Nanobody substitutions against a cupin from Chloroflexota, and what each did at the interface

Target, a cupin from Chloroflexota (possibly one domain of a longer protein): MKPDQQYGPVGSRILFENDLVRVWEISLEPGDHLPLHSHALPYLVVTIEATHVRVVEHDGQTYDPTDAPGDVTFREAGQIHELQNISPSRYVNRLIEIKQPHKREE
Starting binder, a nanobody: QVQLVESGGGLVQAGGSLRLSCAASGRTISDFSIGWFRQAPGKEREFVAAIFWLVDFTYYADSVKGRFTISRDNAKNTVYLQMNSLKPEDTAVYYCAAQSPYNFYIRAKEFDYWGQGTQVTVSS

The structures and the binding outcomes described here are all computational predictions; none of them was measured in a laboratory. Residues are numbered sequentially along each chain, not by an antibody scheme. Cupins are a large family built on a beta-barrel fold.

The site on the target combines strand residues (Ser12, Arg13, Ile14, Trp24, Glu25, Ser27, Asp32 and His33) with loop residues (Gln6, Tyr7, Gly8, Pro9, Gly11, Glu29 and Pro35). It therefore offers a greasy, proline-containing patch, a positive charge at Arg13, and negative charges at Glu25, Glu29 and Asp32.

In the starting model, the binder's CDR2 covered the loops. Val55 lay against Pro9, Phe57 against Gln6 through Pro9, Thr58 hydrogen-bonded to Gln6, and Tyr59 hydrogen-bonded to His33 while resting on Pro35. CDR3 ran along the strands. Tyr102 and Phe104 made backbone-to-backbone hydrogen bonds with Ile14 and Ser12 respectively; Tyr102 also rested on Ile14, and Phe104's side chain met Pro9, Arg13, Ile14 and Trp24. Asn103 sat on Arg13, Tyr105 on Ser12, and Arg107 formed a salt bridge with Asp32.

1. The first design put valine in place of Phe57, glutamate in place of Asn103 and asparagine in place of Arg107. The old residues covered the Gln6 to Pro9 loop, Arg13 and Asp32 respectively. It scored far below the starting design, which remained the running best. The model gave no reliable placement for the new side chains. One plausible factor is that valine has no aromatic ring to spread over the loop, but three substitutions came together and none can be singled out.

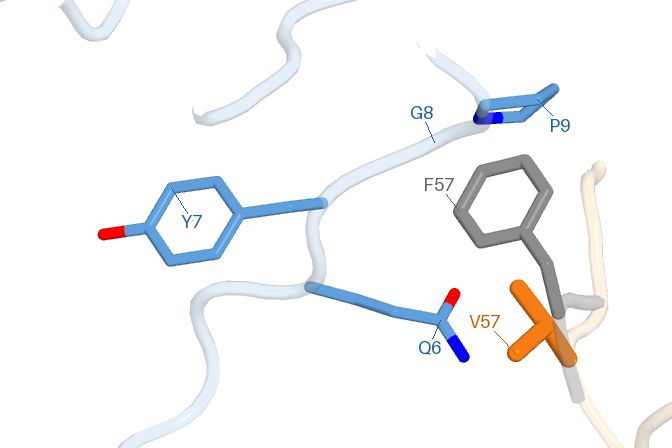
Valine in place of Phe57, laid onto the earlier design's pose, with target residues Gln6, Tyr7, Gly8 and Pro9; the old side chain is gray, the new one orange and the target blue. Dashes in these pictures mark polar contacts in a single prediction; the text counts only contacts that most of the models share.

2. Next came arginine in place of Leu54, which only grazed the target's Ile14, and leucine in place of Phe104, whose ring met Pro9, Arg13, Ile14 and Trp24. The pair was a poorer predicted binder than the running best, which stood. Neither new residue was placed with confidence. Leucine is smaller than phenylalanine and lacks its ring, so it may have filled this mostly nonpolar spot less well, though the arginine could share the blame.

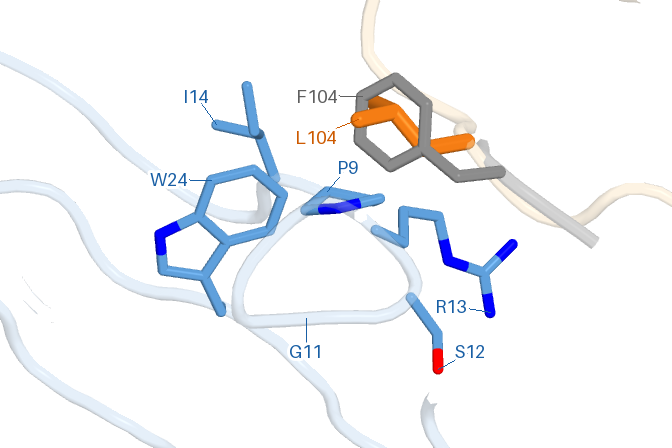
Leucine in place of Phe104, near target residues Pro9, Gly11, Ser12, Arg13, Ile14 and Trp24.

3. This design carried glutamate in place of Asn103, aspartate in place of Tyr105 and valine in place of Arg107. Those positions had touched Arg13, Ser12 and Asp32, the last through a salt bridge. The combination was predicted to be very harmful, and the running best was kept. No dependable contacts could be assigned to the new residues. Valine cannot pair with Asp32's charge, which probably hurt, but the three effects cannot be separated.

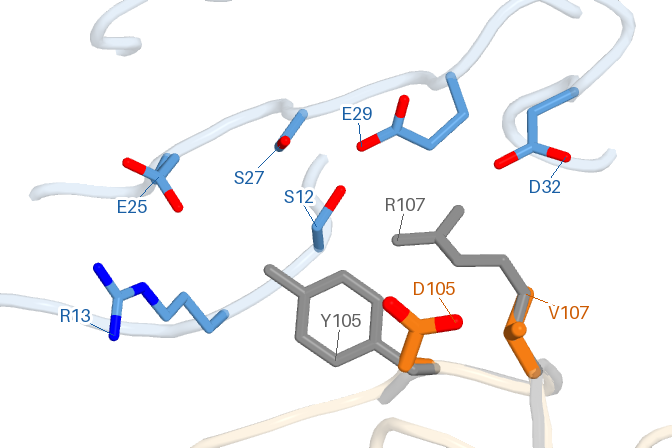
Aspartate in place of Tyr105 and valine in place of Arg107, laid onto the earlier design's pose, with target residues Ser12, Arg13, Glu25, Ser27, Glu29 and Asp32.

4. Here aspartate stood in place of Thr58, which hydrogen-bonded to Gln6, and isoleucine in place of Asn103, which lay on Arg13. The design scored level with the running best and was not carried forward. Asp58 made only slight contact with Gln6, Ile103 still lay against Arg13, and the binder's Tyr105 now reached Ser27. The surviving contact with Arg13 suggests that an uncharged side chain of moderate size was enough at 103.

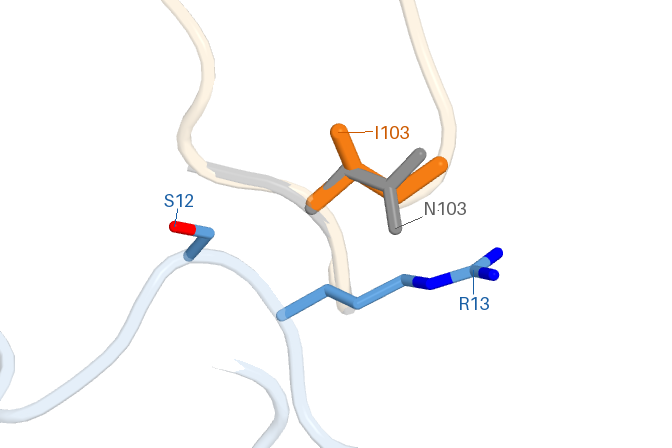
Isoleucine in place of Asn103, beside target residues Ser12 and Arg13.

5. A single substitution followed: tryptophan in place of Tyr102, which rested on Ile14 and shared a backbone-to-backbone hydrogen bond with it. It was a better predicted binder and became the running best. Trp102 kept both contacts, and Tyr105 gained one with Ser27. The larger aromatic surface may have suited nonpolar Ile14.

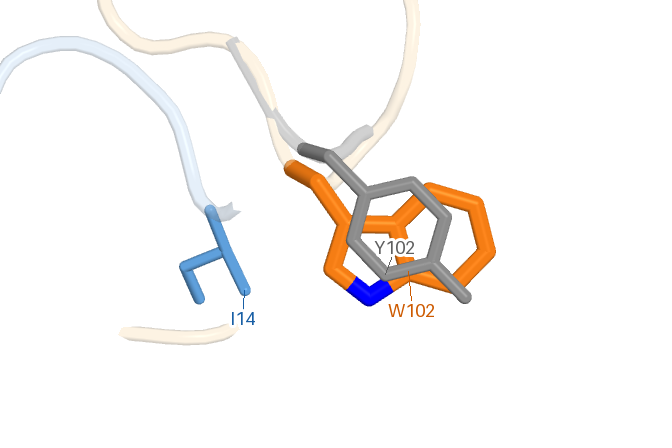
Tryptophan in place of Tyr102, against target residue Ile14.

6. On that background, isoleucine replaced Val55, glutamate went in place of Tyr105, and methionine in place of Lys109. Val55 had sat on Pro9; Tyr105 had touched Ser12 and Ser27 and hydrogen-bonded to Glu25; Lys109 had barely met Glu29. The design scored below the running best, which was retained. Ile55 still covered Pro9, Glu105 kept Ser12, and both Glu105 and the binder's existing Glu110 formed salt bridges with Arg13. Met109 held no steady contact, and Tyr59 lost its hydrogen bond to His33. Placing a negative charge at 105, near Glu25, may have offset the gain at Arg13, but this design does not isolate it.

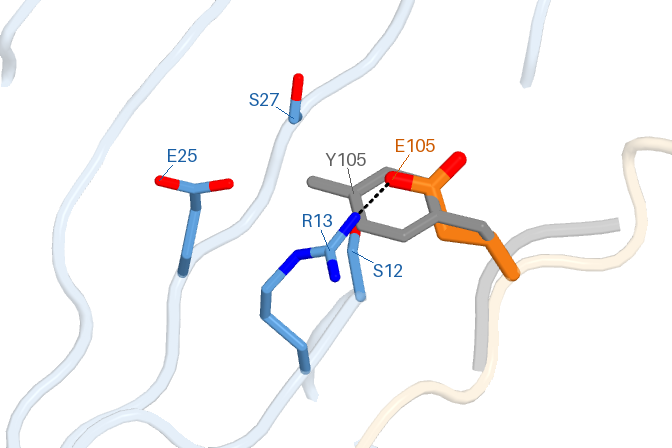
Glutamate in place of Tyr105, with target residues Ser12, Arg13, Glu25 and Ser27.

7. Asparagine in place of Arg107 was then tried alone. The arginine lay against Glu29 and held a salt bridge with Asp32. The substitution was predicted to impair binding severely, so the running best did not change. Asn107 could not be placed with confidence. Asparagine is shorter and uncharged, so the likely cost was the lost attraction to this acidic corner.

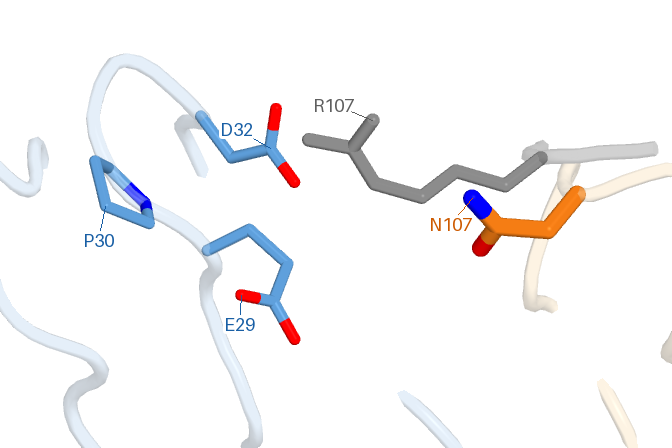
Asparagine in place of Arg107, near target residues Glu29, Pro30 and Asp32.

8. Another lone substitution was aspartate in place of Asn103, the residue resting on Arg13. It scored far below the running best, which carried on unchanged. On paper the local contacts improved: Asp103 stayed on Arg13 and added a salt bridge, and Arg107 packed against Asp32. Elsewhere, however, Val55 lost Pro9, and Tyr105 lost both Glu25 and Ser27. Those losses may have outweighed the new charge pair, though the contacts do not fully account for so large a drop.

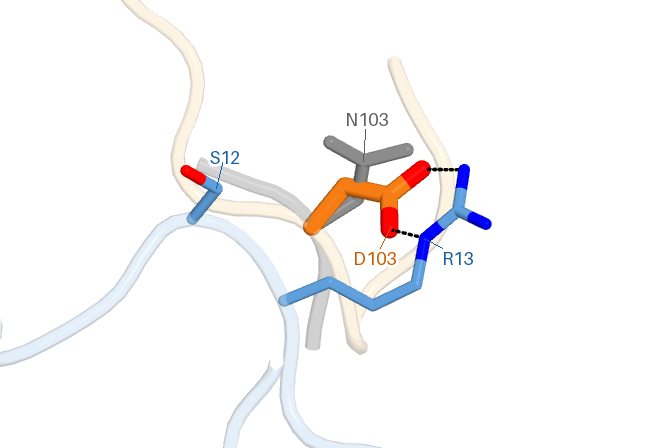
Aspartate in place of Asn103, facing target residues Ser12 and Arg13.

9. This design combined proline in place of Phe57, which covered Gln6 through Pro9, with tryptophan in place of Tyr59, which hydrogen-bonded to His33 and rested on Pro35. It was a far poorer predicted binder, and the running best held. Neither new residue had a trustworthy position. Proline is small and has no aromatic ring, which may explain part of the loss, but the pair was not separated here.

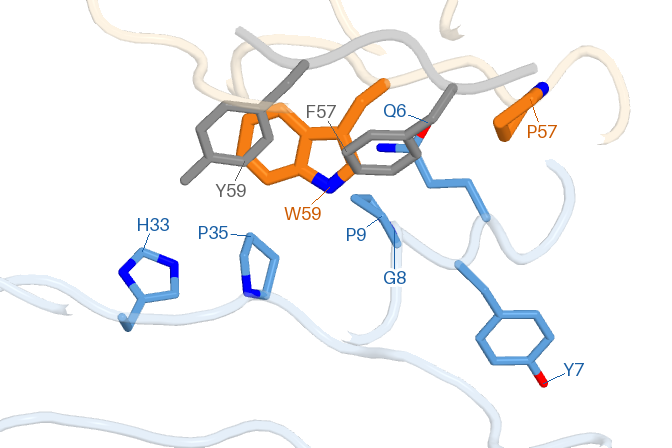
Tryptophan in place of Tyr59 and proline in place of Phe57, with target residues Gln6, Tyr7, Gly8, Pro9, His33 and Pro35.

10. Histidine in place of Lys109 was tested by itself; the lysine had only brushed Glu29. The substitution was predicted to be harmless, with no real change, and was not adopted. His109 made no lasting contact. With so little interaction there beforehand, there was probably little to lose.

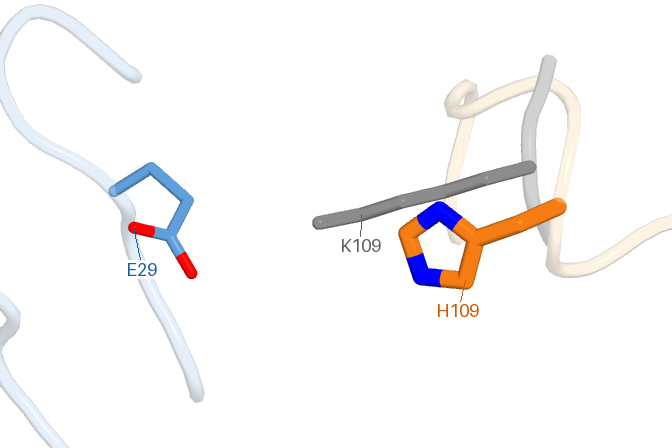
Histidine in place of Lys109, near target residue Glu29.

11. Three substitutions came next: tyrosine in place of Phe32, which had no steady contact; tyrosine in place of Trp102, which lay on Ile14; and aspartate in place of Asn103, which lay on Arg13. Together they scored below the running best, which was kept. Tyr102 preserved the contacts with Ile14, and Asp103 formed a salt bridge with Arg13, but Tyr105 lost Ser27. Since aspartate at 103 had fared badly alone, it is a reasonable suspect, though not a proven one.

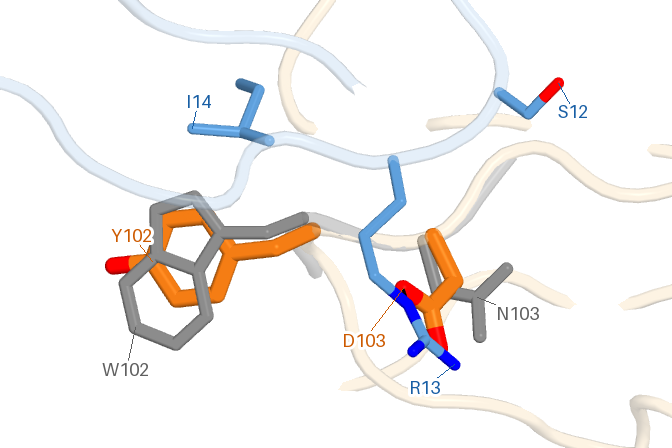
Tyrosine in place of Trp102 and aspartate in place of Asn103, with target residues Ser12, Arg13 and Ile14.

12. Leucine in place of Phe57, asparagine in place of Tyr59 and isoleucine in place of Tyr105 were combined. The aromatic trio had covered the Gln6 to Pro9 loop, His33 with Pro35, and Ser12 with Ser27 and Glu25. The design was predicted to be strongly harmful, leaving the running best in place. None of the replacements settled into a confident position. Removing three aromatic rings at once likely cost much contact surface; which one mattered most is unknown.

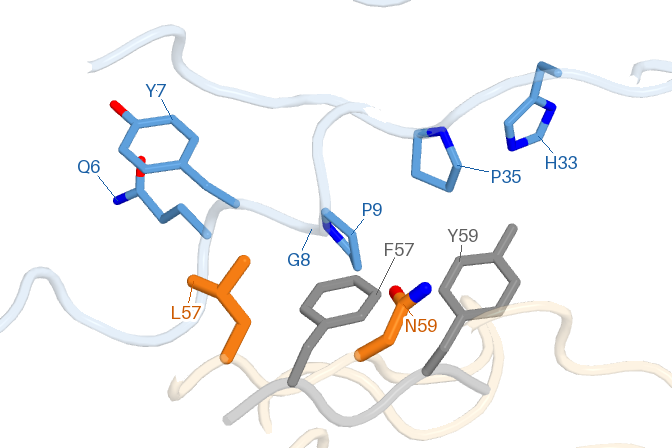
Leucine in place of Phe57 and asparagine in place of Tyr59, with target residues Gln6, Tyr7, Gly8, Pro9, His33 and Pro35.

13. Tryptophan in place of Tyr59 returned, now with histidine in place of Arg107. The tyrosine had bonded to His33 and rested on Pro35; the arginine had lain on Glu29 and paired with Asp32. This design scored above the running best and replaced it. Trp59 lay against His33 and Pro35, while His107 both packed against and hydrogen-bonded to Asp32. Lys109 gained a salt bridge with Glu29, and Tyr105 lost Ser27. Histidine's polar ring may have served Asp32 well, but credit is shared between the two substitutions.

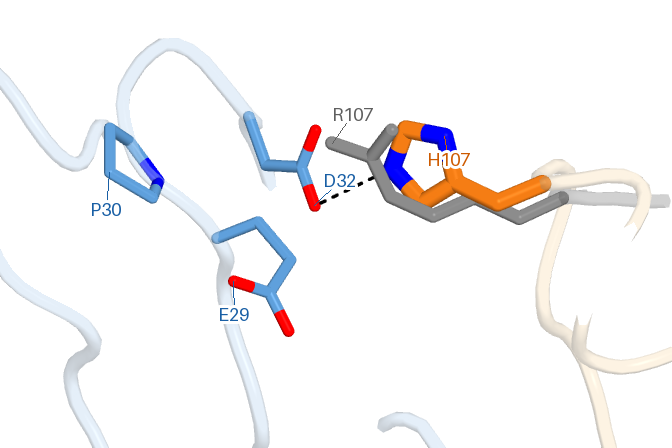
Histidine in place of Arg107, near target residues Glu29, Pro30 and Asp32.

14. Glutamine then went in place of Lys109, which now held that salt bridge with Glu29. This lone substitution was a poorer predicted binder, and the running best stayed. Gln109 made no steady contact, Thr58 lost its backbone hydrogen bond to Gln6, and Tyr105 regained Ser27. Glutamine has no charge to offer Glu29, which is the simplest explanation.

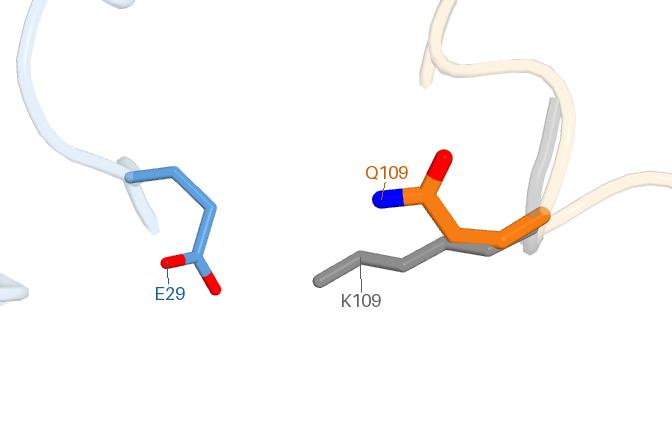
Glutamine in place of Lys109, near target residue Glu29.

15. The next design had tyrosine in place of Phe57, arginine in place of Thr58 and histidine in place of Trp102. Phe57 covered Gln6 through Pro9 plus Pro35, Thr58 hydrogen-bonded to Gln6 through both backbone and side chain, and Trp102 held Ile14. It scored about even with the running best, so nothing was carried forward. Tyr57 and His102 kept their predecessors' contacts, and Arg58 kept only the backbone hydrogen bond. Retaining a ring at 57 and at 102 may be why so little changed.

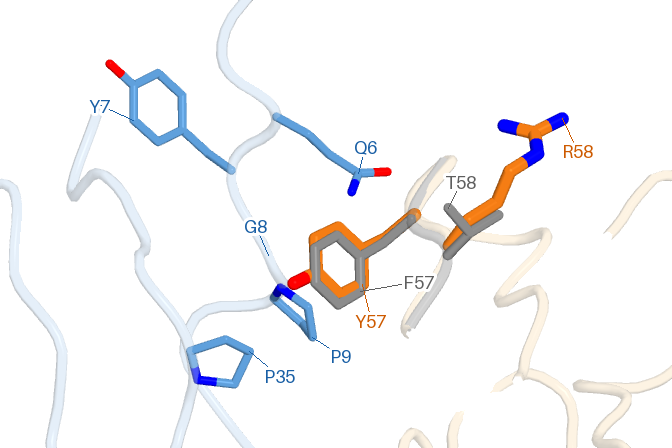
Tyrosine in place of Phe57 and arginine in place of Thr58, with target residues Gln6, Tyr7, Gly8, Pro9 and Pro35.

16. Tyrosine in place of Phe57, which still covered Gln6 through Pro9 and Pro35, appeared again, alongside serine in place of Thr28, which had no steady contact, and aspartate in place of Asn103, which lay on Arg13. The result scored far below the running best, which survived. No new side chain was placed reliably. Tyr57 had been tolerated in the previous combination, so suspicion leans towards Asp103, but the contacts cannot settle it.

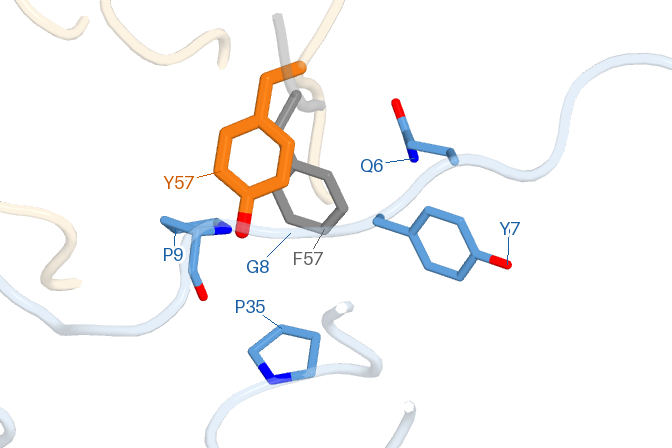
Tyrosine in place of Phe57, laid onto the earlier design's pose, with target residues Gln6, Tyr7, Gly8, Pro9 and Pro35.

17. This time tyrosine went in place of Trp102, phenylalanine in place of Tyr105 and tyrosine in place of Phe111. Trp102 held Ile14; Tyr105 touched Ser12 and Arg13 and hydrogen-bonded to Glu25; Phe111 had no steady contact. The trio was predicted to improve binding and became the running best. Tyr102 kept its contacts, Phe105 kept Ser12 and Arg13 but gave up Glu25, and Tyr111 still touched nothing steadily. The ring at 105 may matter more than its hydroxyl, although the gain cannot be assigned to any one substitution.

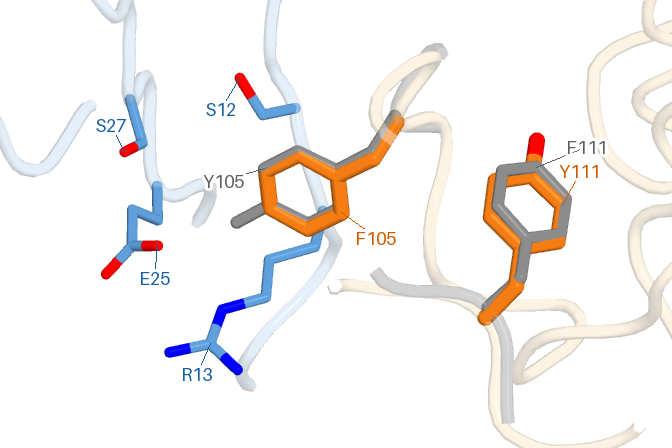
Phenylalanine in place of Tyr105 and tyrosine in place of Phe111, with target residues Ser12, Arg13, Glu25 and Ser27.

18. Proline in place of Trp59, arginine in place of Asn103 and arginine in place of Lys109 were introduced together. The old residues rested on Pro35, rested on Arg13 and paired with Glu29. The design was a far poorer predicted binder, and the running best was unchanged. None of the three could be positioned confidently. Arginine at 103 would place like charges close together at Arg13, a probable but unisolated problem.

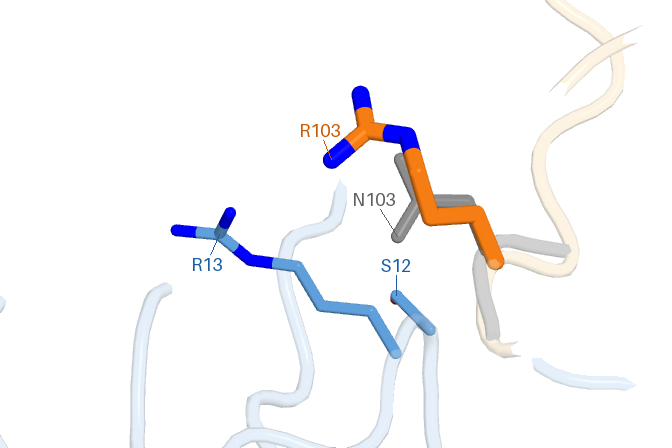
Arginine in place of Asn103, facing target residues Ser12 and Arg13.

19. This design had tyrosine in place of Trp59, which sat on Pro35, tyrosine in place of Phe105, which sat on Ser12 and Arg13, and alanine in place of Asp112, which had no steady contact. It scored far below the running best, which stood. Tyr59 regained the hydrogen bond to His33 and kept Pro35, Tyr105 kept Ser12 but lost Arg13, and Ala112 touched nothing steadily. The contacts do not explain so large a drop.

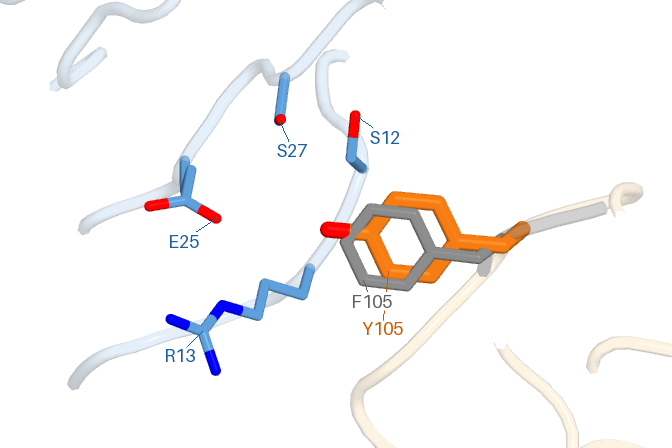
Tyrosine in place of Phe105, with target residues Ser12, Arg13, Glu25 and Ser27.

The overall best was therefore the design from paragraph 17. It differs from the start by Trp59, Phe105, His107 and Tyr111, with position 102 back to tyrosine. It is predicted to bind far better than the start, and its modelled interface carries moderate confidence.

Final binder: QVQLVESGGGLVQAGGSLRLSCAASGRTISDFSIGWFRQAPGKEREFVAAIFWLVDFTWYADSVKGRFTISRDNAKNTVYLQMNSLKPEDTAVYYCAAQSPYNFFIHAKEYDYWGQGTQVTVSS

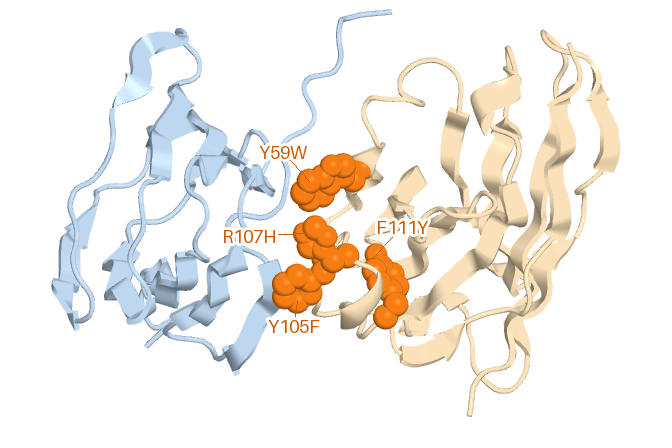
The whole final complex, with the target pale blue, the binder pale orange and the side chains that differ from the start shown as orange spheres.

What this target wants, as far as the predictions favor anything, is an aromatic CDR2 face over its loops and a CDR3 that matches the charges along its strands. At 57, phenylalanine covers Gln6 through Pro9 and Pro35. Tyrosine was tolerated once, while valine, proline and leucine appeared only in designs that fell far behind, always with other substitutions. At 59, tryptophan or tyrosine can rest on Pro35; tryptophan is in the best design, but its own share is unproven. At 102, an aromatic ring against Ile14 is favored: tyrosine and tryptophan both served, and histidine was tolerated in one combination. Keep phenylalanine at 104, where the only alternative tried, leucine, came with a second substitution and lost ground.

The charged positions need more care. At 107, choose a side chain that can engage Asp32: arginine and histidine both did, whereas asparagine alone was strongly unfavorable. At 109, lysine is worth keeping once it pairs with Glu29. At 103, a modest uncharged residue such as asparagine suits Arg13, and isoleucine was tolerated. Avoid aspartate there, which did badly alone despite its salt bridge, and be wary of glutamate and arginine, seen only in poor combinations. At 105, phenylalanine is favored, and acidic residues are best avoided, though that evidence also comes from combinations. The broader lesson is that an added salt bridge does not guarantee a better predicted binder if contacts elsewhere are lost.